Designing an Antibody Against Pseudouridine Synthase B

The target is ribosomal large subunit pseudouridine synthase B from an unclassified Caudoviricetes virus, or possibly one domain of it.

Target sequence: METSIYTGLKFTTSEVNQNFKIKAHTTNKSGKNLNTLLGVSGLIKLVGVEFANKFIERAFNSGQDKHTSKLRSGVRVTFYSH

The site spans helix residues E15, Q18, N19, E57, F60 and N61, strand residues F20 and S81, and loop residues K10, F11, S62, G63, Q64 and H82.

The binder is an antibody Fv, numbered sequentially along each chain: VH: EVQLLESGPGLVKPSQTLSLTCTVSGGSISSSNLFWSWIRQHPGKGLEWIGYIRFSGSPNYNPSLKSRVAMSVDTSKNQFSLTLSSVTAADTAVYYCARGERKKRKLDIWGQGTLVTVSS VL: DIQMTQSPSSLSASVGDRVTIACRASQSIGNSLNWYQQKPGKAPKLLIYAASKLQSGVPSRFSGSGSGTDFTLTISSVRPEDFATYFCQQLYDGLFTFGQGTKVDIK

The two are predicted to dock like this:
Amino acid sequence: METSIYTGLKFTTSEVNQNFKIKAHTTNKSGKNLNTLLGVSGLIKLVGVEFANKFIERAFNSGQDKHTSKLRSGVRVTFYSH
Amino acid sequence: EVQLLESGPGLVKPSQTLSLTCTVSGGSISSSNLFWSWIRQHPGKGLEWIGYIRFSGSPNYNPSLKSRVAMSVDTSKNQFSLTLSSVTAADTAVYYCARGERKKRKLDIWGQGTLVTVSS
Amino acid sequence: DIQMTQSPSSLSASVGDRVTIACRASQSIGNSLNWYQQKPGKAPKLLIYAASKLQSGVPSRFSGSGSGTDFTLTISSVRPEDFATYFCQQLYDGLFTFGQGTKVDIK
């Protein structure tokens, strides 16, 4: 299992994947909603490392089984606690 | 059986750095479902959470102490540590380490506590 | 910041009494609330987690209830060994906050 592969990421990929499932909720060009399962690298590519750190930190610190965060672009990402 | 034990100097001079270590026995510190906390209790007062750290070294601190506190993990020694800089008499307290479980959201195992007195 | 307020600050009870201790959060915390017992000179001991779930090895005379902002710890029939201070704690927002404590004295 890999540790973090990105400069500035505060968490190992193993640590995140063992605790959470992460989905992106986007809309395609025809207006249909898409739900995509993300790995840590996919999350970082979608939202950047700074937002990814805050999102993952919230997930680890949350008393909630799931939480959705919304970007200004309209993209939404949800963690689900295992 | 998992046990936690605080160690460090019982007396610290004002303006110096308080340093404490918690040794974990009977279980591994390296678990993604666990977090490792420091809590203190001032004489005759209630409990104040200082912060916690995960075995990866990712900390979360009480904002009121954040500028003075640092925590670390040494997985090879099965230990986690606290430093609190620029101490005053107001930092005199019993310091506890505790194991937290993220999924169930509980602090289920506590060390016995160690008194740290800040005095000239 | 989520602030936790306990009431009363202290109380006295006779063996066999029903004791209730209240804890109020400054905002909703769902069920992310724990109760601890602390005897003089000892570390806190977890009694209740997730507002109402009894920790292993804790006597069934202890129970917790509530959700959102208002929570109660109940001791259905107080025993001499229940003389202690009781704390609530929230874990909802990643900034753990304890109530100020309730001291229970046995008459």

Everything said here about structures and binding comes from computation, not measurement. The starting design has no reliably predicted position on the target, and each round makes swaps in the best design so far.

The first round tries heavy-chain K104Y in CDR-H3, where the lysine has no assignable contacts. What is the effect on recognition of the target? Predicted recognition improves, and the swap is kept. The binder now settles into a pose, although the tyrosine only grazes target D65. That hardly explains the gain, but removing one charge from a very basic loop may help.

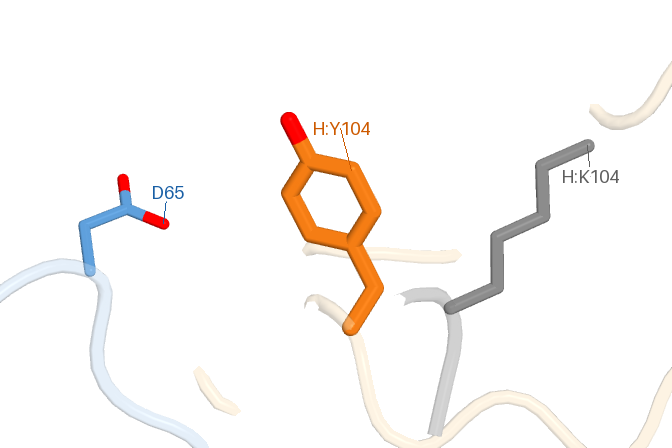
Heavy-chain K104Y near target D65, with the old side chain gray, the new one orange and target residues blue. Only one of the repeated predictions is pictured each time, with dashes for its possible hydrogen bonds; only those that persist from model to model count as bonds in the text.

Next comes heavy-chain R54Y+N60S+R105H. R54, in CDR-H2, forms a salt bridge with target E15 and rests against F60, while heavy-chain N60 brushes target N61. R105 hydrogen-bonds to the target's F60 backbone and lies against N61 and G63. Do these swaps bring about stronger binding? No, predicted binding weakens greatly, and no dependable pose remains. Losing either arginine could be responsible.

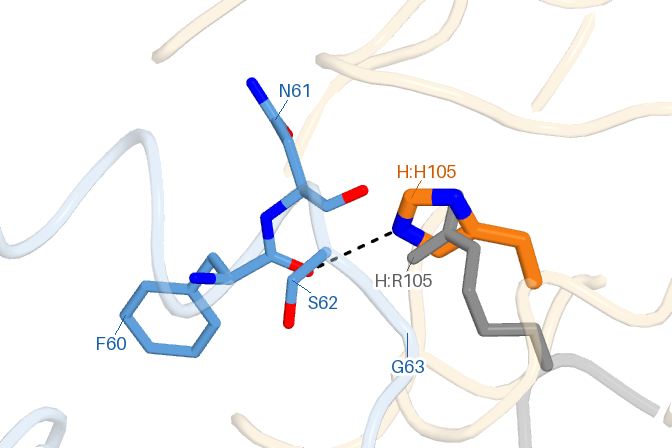
Heavy-chain R105H with target F60, N61, S62 and G63.

Heavy-chain K103Q replaces a CDR-H3 lysine that touches target S81 and H82 and hydrogen-bonds to the H82 backbone. Can you tell whether this affects binding? It seems to: modelled binding weakens sharply, and the placement becomes uncertain. Glutamine is shorter and neutral, so this pose may depend on lysine's reach or charge.

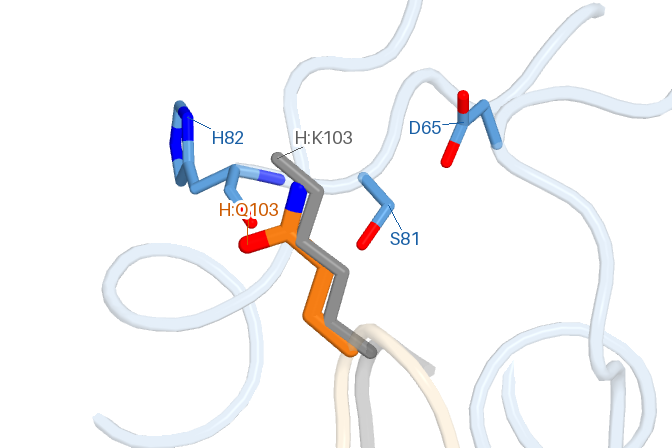
Heavy-chain K103Q, laid onto the earlier pose, with target D65, S81 and H82.

Now combine heavy-chain Y52F+R102Y with light-chain L91V. Y52 hydrogen-bonds to target N61, and L91 sits against target G63. R102 hydrogen-bonds to target N19 and S81 while pressing against N19, F20 and F60. True or false: binding changes very little? False; predicted binding deteriorates, with no clear pose. The missing hydroxyl or guanidinium could matter, but this round cannot separate them.

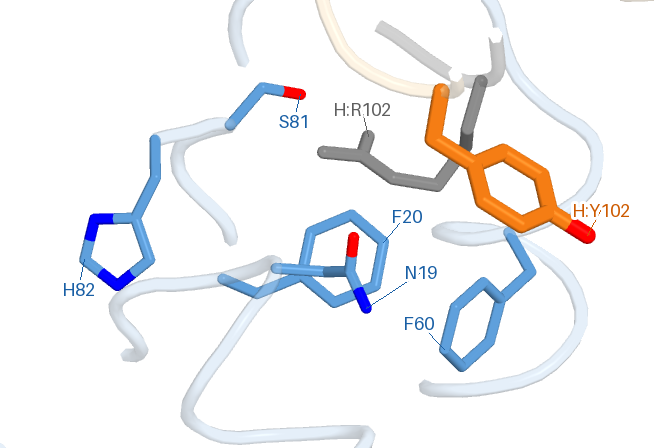
Heavy-chain R102Y with target N19, F20, F60, S81 and H82.

Heavy-chain K103Y puts a ring in place of the lysine that meets target S81 and H82. Does it reduce affinity? No, predicted affinity seems steady, and lysine stays. The pose differs, however: the tyrosine hydrogen-bonds to target E15 and leans on E15 and F60, while its backbone bonds to Q18 and N19. This alternative fit may compensate for the lysine's lost contacts.

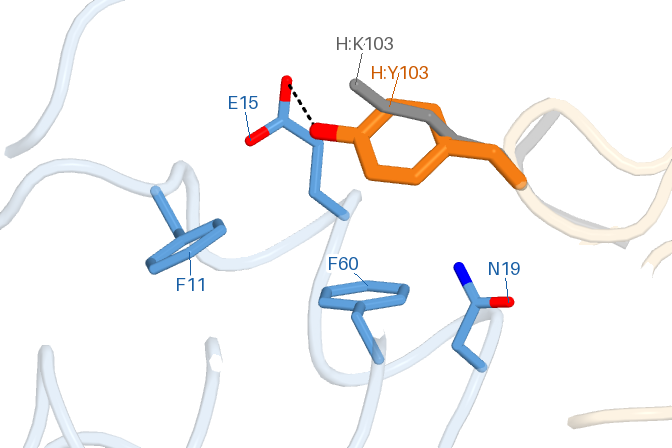
Heavy-chain K103Y, with the old binder laid onto the new pose, beside target F11, E15, N19 and F60.

Light-chain L91D turns the CDR-L3 leucine lying against target G63 into an acid. Does stronger binding result? No, computed binding roughly matches the best design so far, which stays. Aspartate only skims G63, suggesting that leucine's hydrophobic contact contributes little.

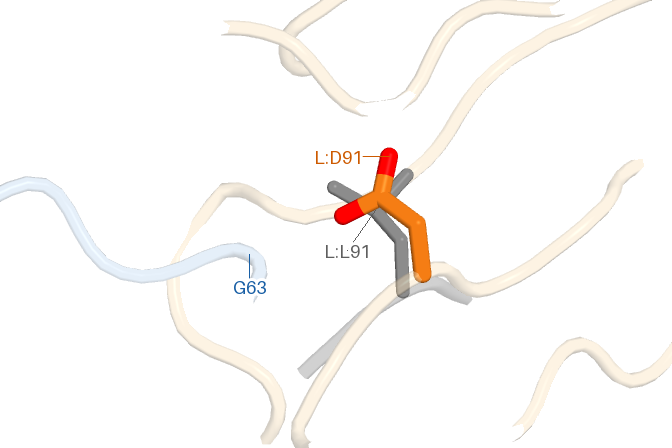
Light-chain L91D beside target G63.

Consider heavy-chain S32Y+R54F with light-chain G94T. Heavy-chain S32, in CDR-H1, touches target E15 and hydrogen-bonds to Q18 and N19. R54 pairs with target E15, and G94 just reaches target N61. What happens to recognition? It is predicted to suffer badly, leaving no trustworthy pose. The lost salt bridge is a plausible cause, as is crowding where two small residues grow.

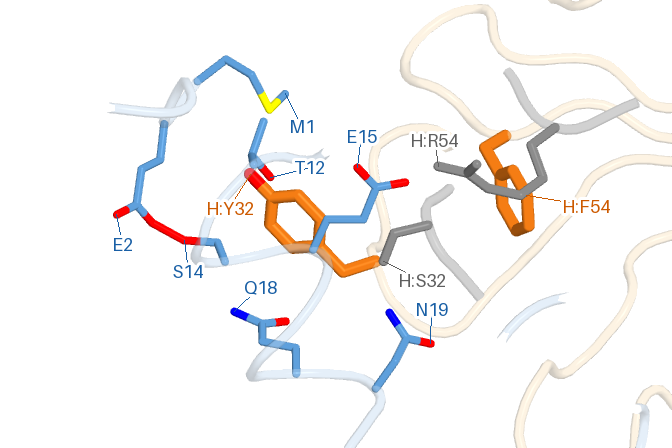
Heavy-chain S32Y+R54F with target residues including E15, Q18 and N19.

Heavy-chain R102Y now comes alone, replacing the CDR-H3 arginine that spans target N19, F20, F60 and S81. Does that affect binding? It seems to: predicted binding weakens, and the binder has no settled position. Tyrosine offers a flat surface, but probably cannot reproduce the several hydrogen bonds that arginine donates to the target's N19 backbone, N19 side chain and S81.

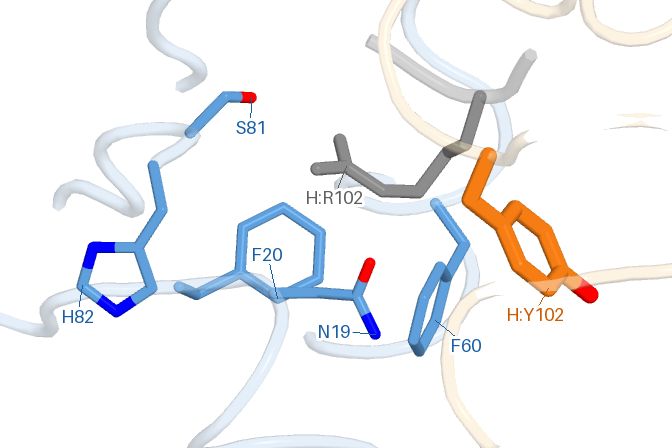
Heavy-chain R102Y among target N19, F20, F60, S81 and H82.

Take heavy-chain K103R+R105L with light-chain Y92D. K103 and R105 bond to the target backbone at H82 and F60 respectively, while Y92 touches and hydrogen-bonds to target Q64. True or false: these swaps make little difference? False; modelled binding deteriorates, and the pose is unresolved. Leucine's side chain cannot donate a hydrogen bond, which may contribute, although the other swaps could too.

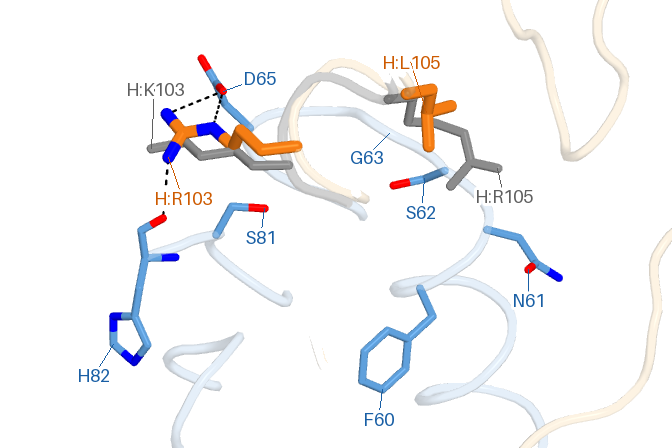
Heavy-chain K103R+R105L with target residues including F60, N61, S81 and H82.

Heavy-chain R54L changes only the arginine that pairs with target E15 and rests on F60. Does it lower affinity? Yes, predicted affinity falls steeply, with no reliable pose. Leucine could still supply hydrophobic contact, so arginine's charge and length appear to be what this patch needs.

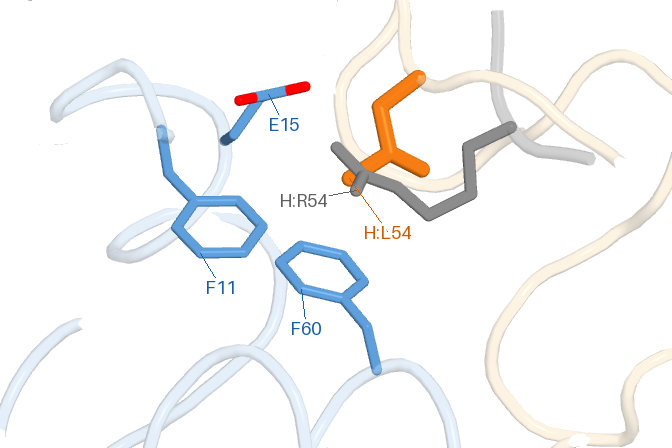
Heavy-chain R54L with target F11, E15 and F60.

Heavy-chain Y52R with light-chain L91R+Y92S alters the residues touching target N61, G63 and Q64, respectively. How does recognition respond? It suffers greatly in the prediction, and the binder cannot be placed with confidence. Two long, charged side chains may fit poorly against this uncharged stretch, or the tyrosines may be missed.

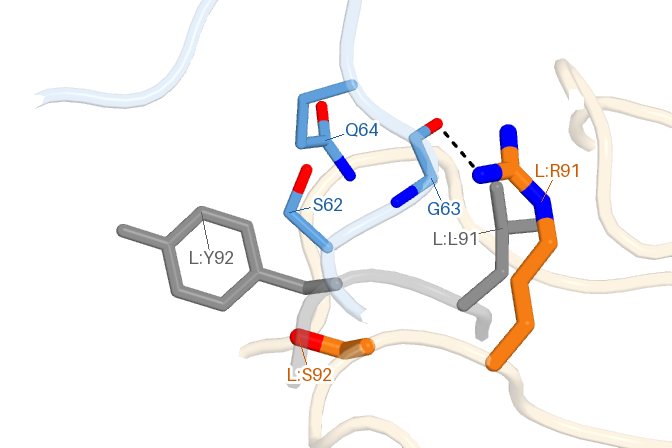
Light-chain L91R+Y92S with target S62, G63 and Q64.

Heavy-chain R54K+R105L with light-chain Y92H changes the partners of target E15, the F60 backbone and Q64. Does it bring about stronger binding? No, predicted binding weakens. K54 still touches target F60 but makes no salt bridge, suggesting that positive charge alone is insufficient. L105 and H92 make no lasting contact, and heavy-chain S32 loses a hydrogen bond to target N19. New bonds from heavy-chain Y104 to target G63 and D65 apparently fail to compensate.

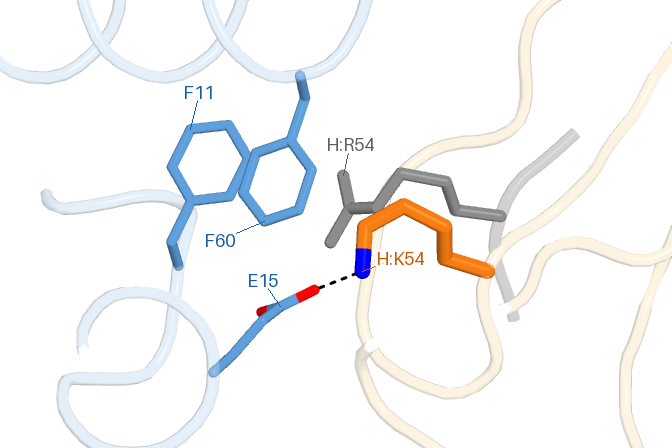
Heavy-chain R54K with target F11, E15 and F60.

Heavy-chain R102Y+R105L with light-chain Y92N replaces side chains that hydrogen-bond to target N19, S81, F60 and Q64. Would you say binding is affected? It seems so: computed binding weakens, and no firm pose emerges. This agrees with R102Y alone, though each swap's share remains unknown.

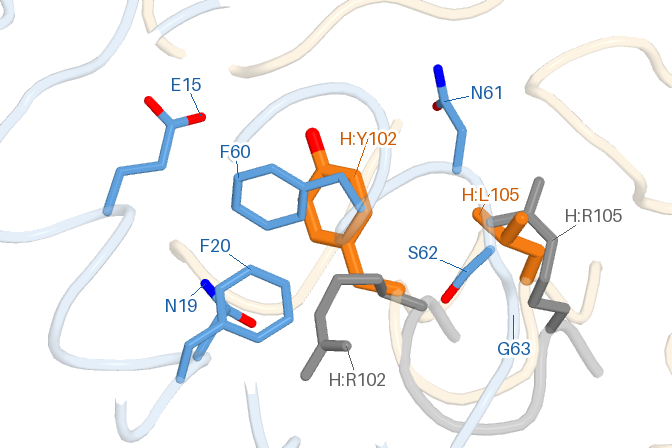
Heavy-chain R102Y+R105L with target residues including N19, F20, F60 and N61.

Heavy-chain N33S+R102I+R105Q replaces an asparagine that grazes target N19, along with the arginines bonding to target N19, S81 and F60. True or false: binding stays much the same? False; predicted binding deteriorates severely, without a credible pose. Isoleucine cannot supply R102's side-chain hydrogen bonds, which is probably part of the cause.

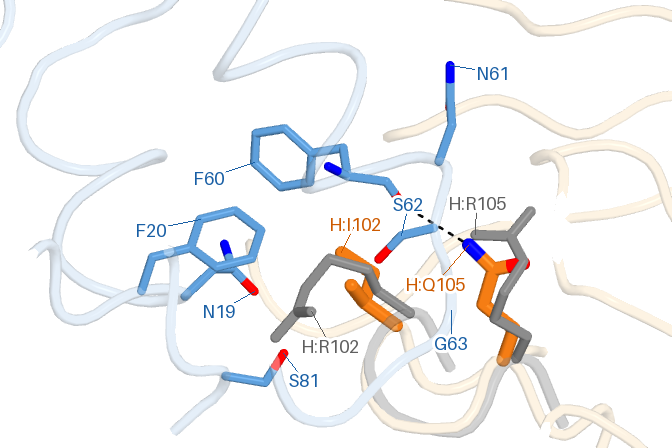
Heavy-chain R102I+R105Q with target residues including N19, F60, N61 and S81.

In heavy-chain S32A+N33R+R54N, the outgoing serine bonds to target Q18 and N19, the asparagine brushes N19, and the arginine pairs with E15. Does the combination reduce affinity? Yes, expected affinity drops sharply, and the placement is uncertain. Short, neutral asparagine cannot restore the salt bridge, a likely cost given the result of R54L.

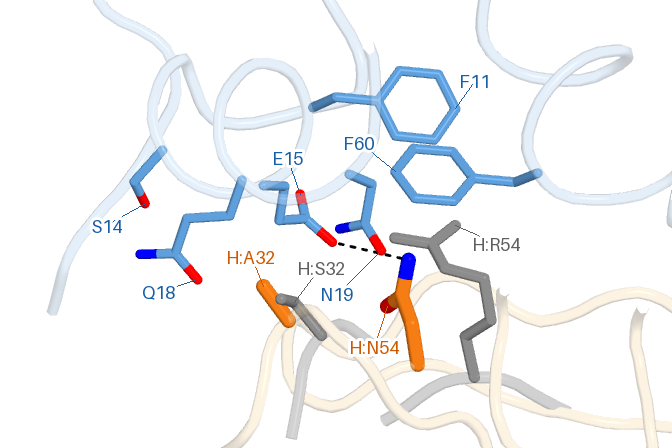
Heavy-chain S32A+R54N with target residues including E15, Q18, N19 and F60.

Heavy-chain S32A+N33R+R105K makes the same CDR-H1 swaps beside target Q18 and N19, and changes the arginine contacting target F60, N61 and G63. What does this do to recognition? Predicted recognition improves greatly, and all three swaps are kept. A32 nestles against target E15 and Q18 and retains its backbone bond to N19. R33 bonds to the target's Q18 backbone, while K105 preserves the bond to target F60 and the contact with N61.

Elsewhere, heavy-chain F55 meets target M1, heavy-chain S56 bonds to target E15, and light-chain Y92 pairs backbones with target G63. The interface may simply seat better, and no single swap earns the credit. The contrast with the previous round again suggests that R54 matters, although position 105 differs too.

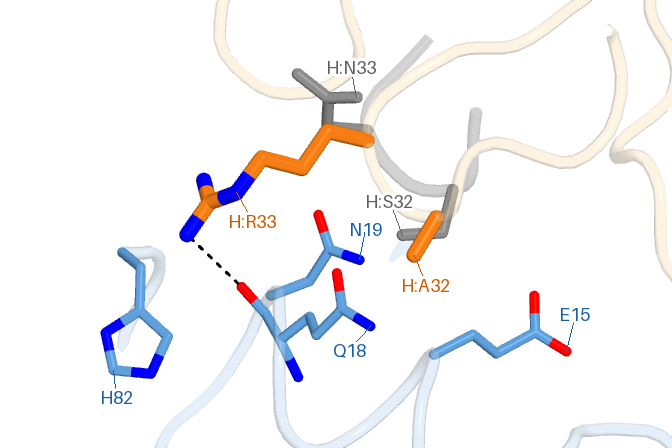
Heavy-chain S32A+N33R with target E15, Q18, N19 and H82.

Now try heavy-chain S58I with light-chain G30S+L91V. S58, in CDR-H2, grazes target F11, G30 has no consistent contact, and L91 skims target N61, S62 and G63. Is binding stronger than in the best design so far? Yes, stronger binding is predicted, and the swaps are kept. I58 lies against target F11, V91 makes a backbone-to-backbone hydrogen bond with target G63, and light-chain S30 still has no regular partner. Covering the aromatic ring and fitting the loop more closely may outweigh the loss of the recent heavy-chain F55 and S56 contacts, though the contributions cannot be separated.

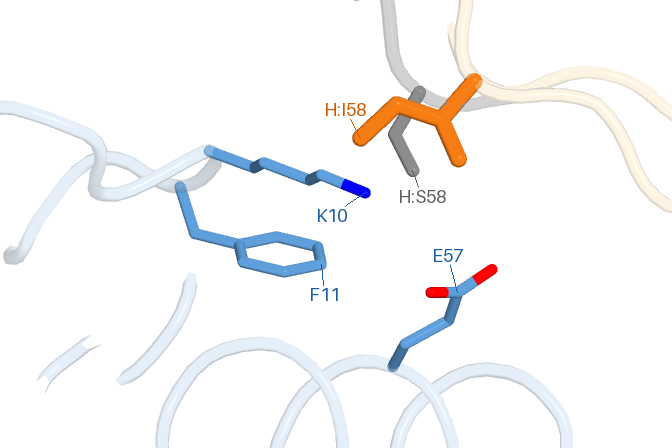
Heavy-chain S58I with target K10, F11 and E57.

The overall best design carries heavy-chain S32A+N33R+S58I+K104Y+R105K and light-chain G30S+L91V. It is predicted to bind far better than the start, with moderate confidence in its interface.

Final sequence: VH: EVQLLESGPGLVKPSQTLSLTCTVSGGSISSARLFWSWIRQHPGKGLEWIGYIRFSGIPNYNPSLKSRVAMSVDTSKNQFSLTLSSVTAADTAVYYCARGERKYKKLDIWGQGTLVTVSS VL: DIQMTQSPSSLSASVGDRVTIACRASQSISNSLNWYQQKPGKAPKLLIYAASKLQSGVPSRFSGSGSGTDFTLTISSVRPEDFATYFCQQVYDGLFTFGQGTKVDIK

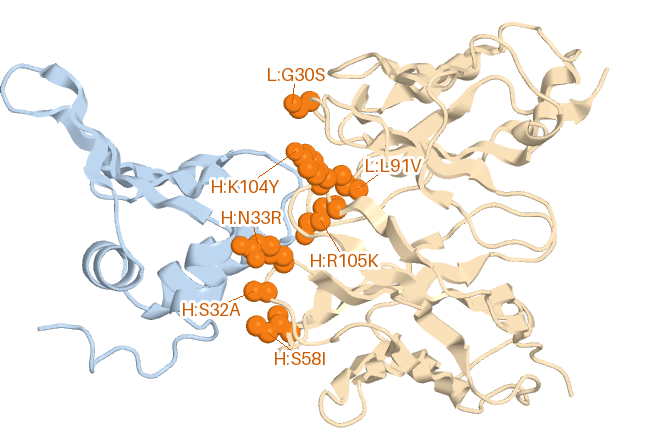
The final complex, with the target pale blue, the binder pale orange and side chains that differ from the start as orange spheres.

What does this target want from a binder? The predictions favor three long, positive heavy-chain side chains: R54 against target E15 and F60, R102 among target N19, F20, F60 and S81, and, in this pose, K103 at the target's H82 backbone. They also favor hydrogen-bond donors at heavy-chain 52 and 105, with tyrosine meeting target N61 and lysine the F60 backbone. Small heavy-chain A32 suits the helix around target E15, and hydrophobic heavy-chain I58 suits target F11. Evidence for these last four positions comes only from combined swaps.

Light-chain V91, Y92 and G94 hold target G63 and N61 through backbone hydrogen bonds, helped by light-chain S32 bonding to target G63 and Y92 resting on target Q64. The predictions disfavor replacing heavy-chain R54 or R102, putting glutamine at heavy-chain 103, or stripping several polar contacts at once. They favor keeping the charged anchors and refining the fit around them.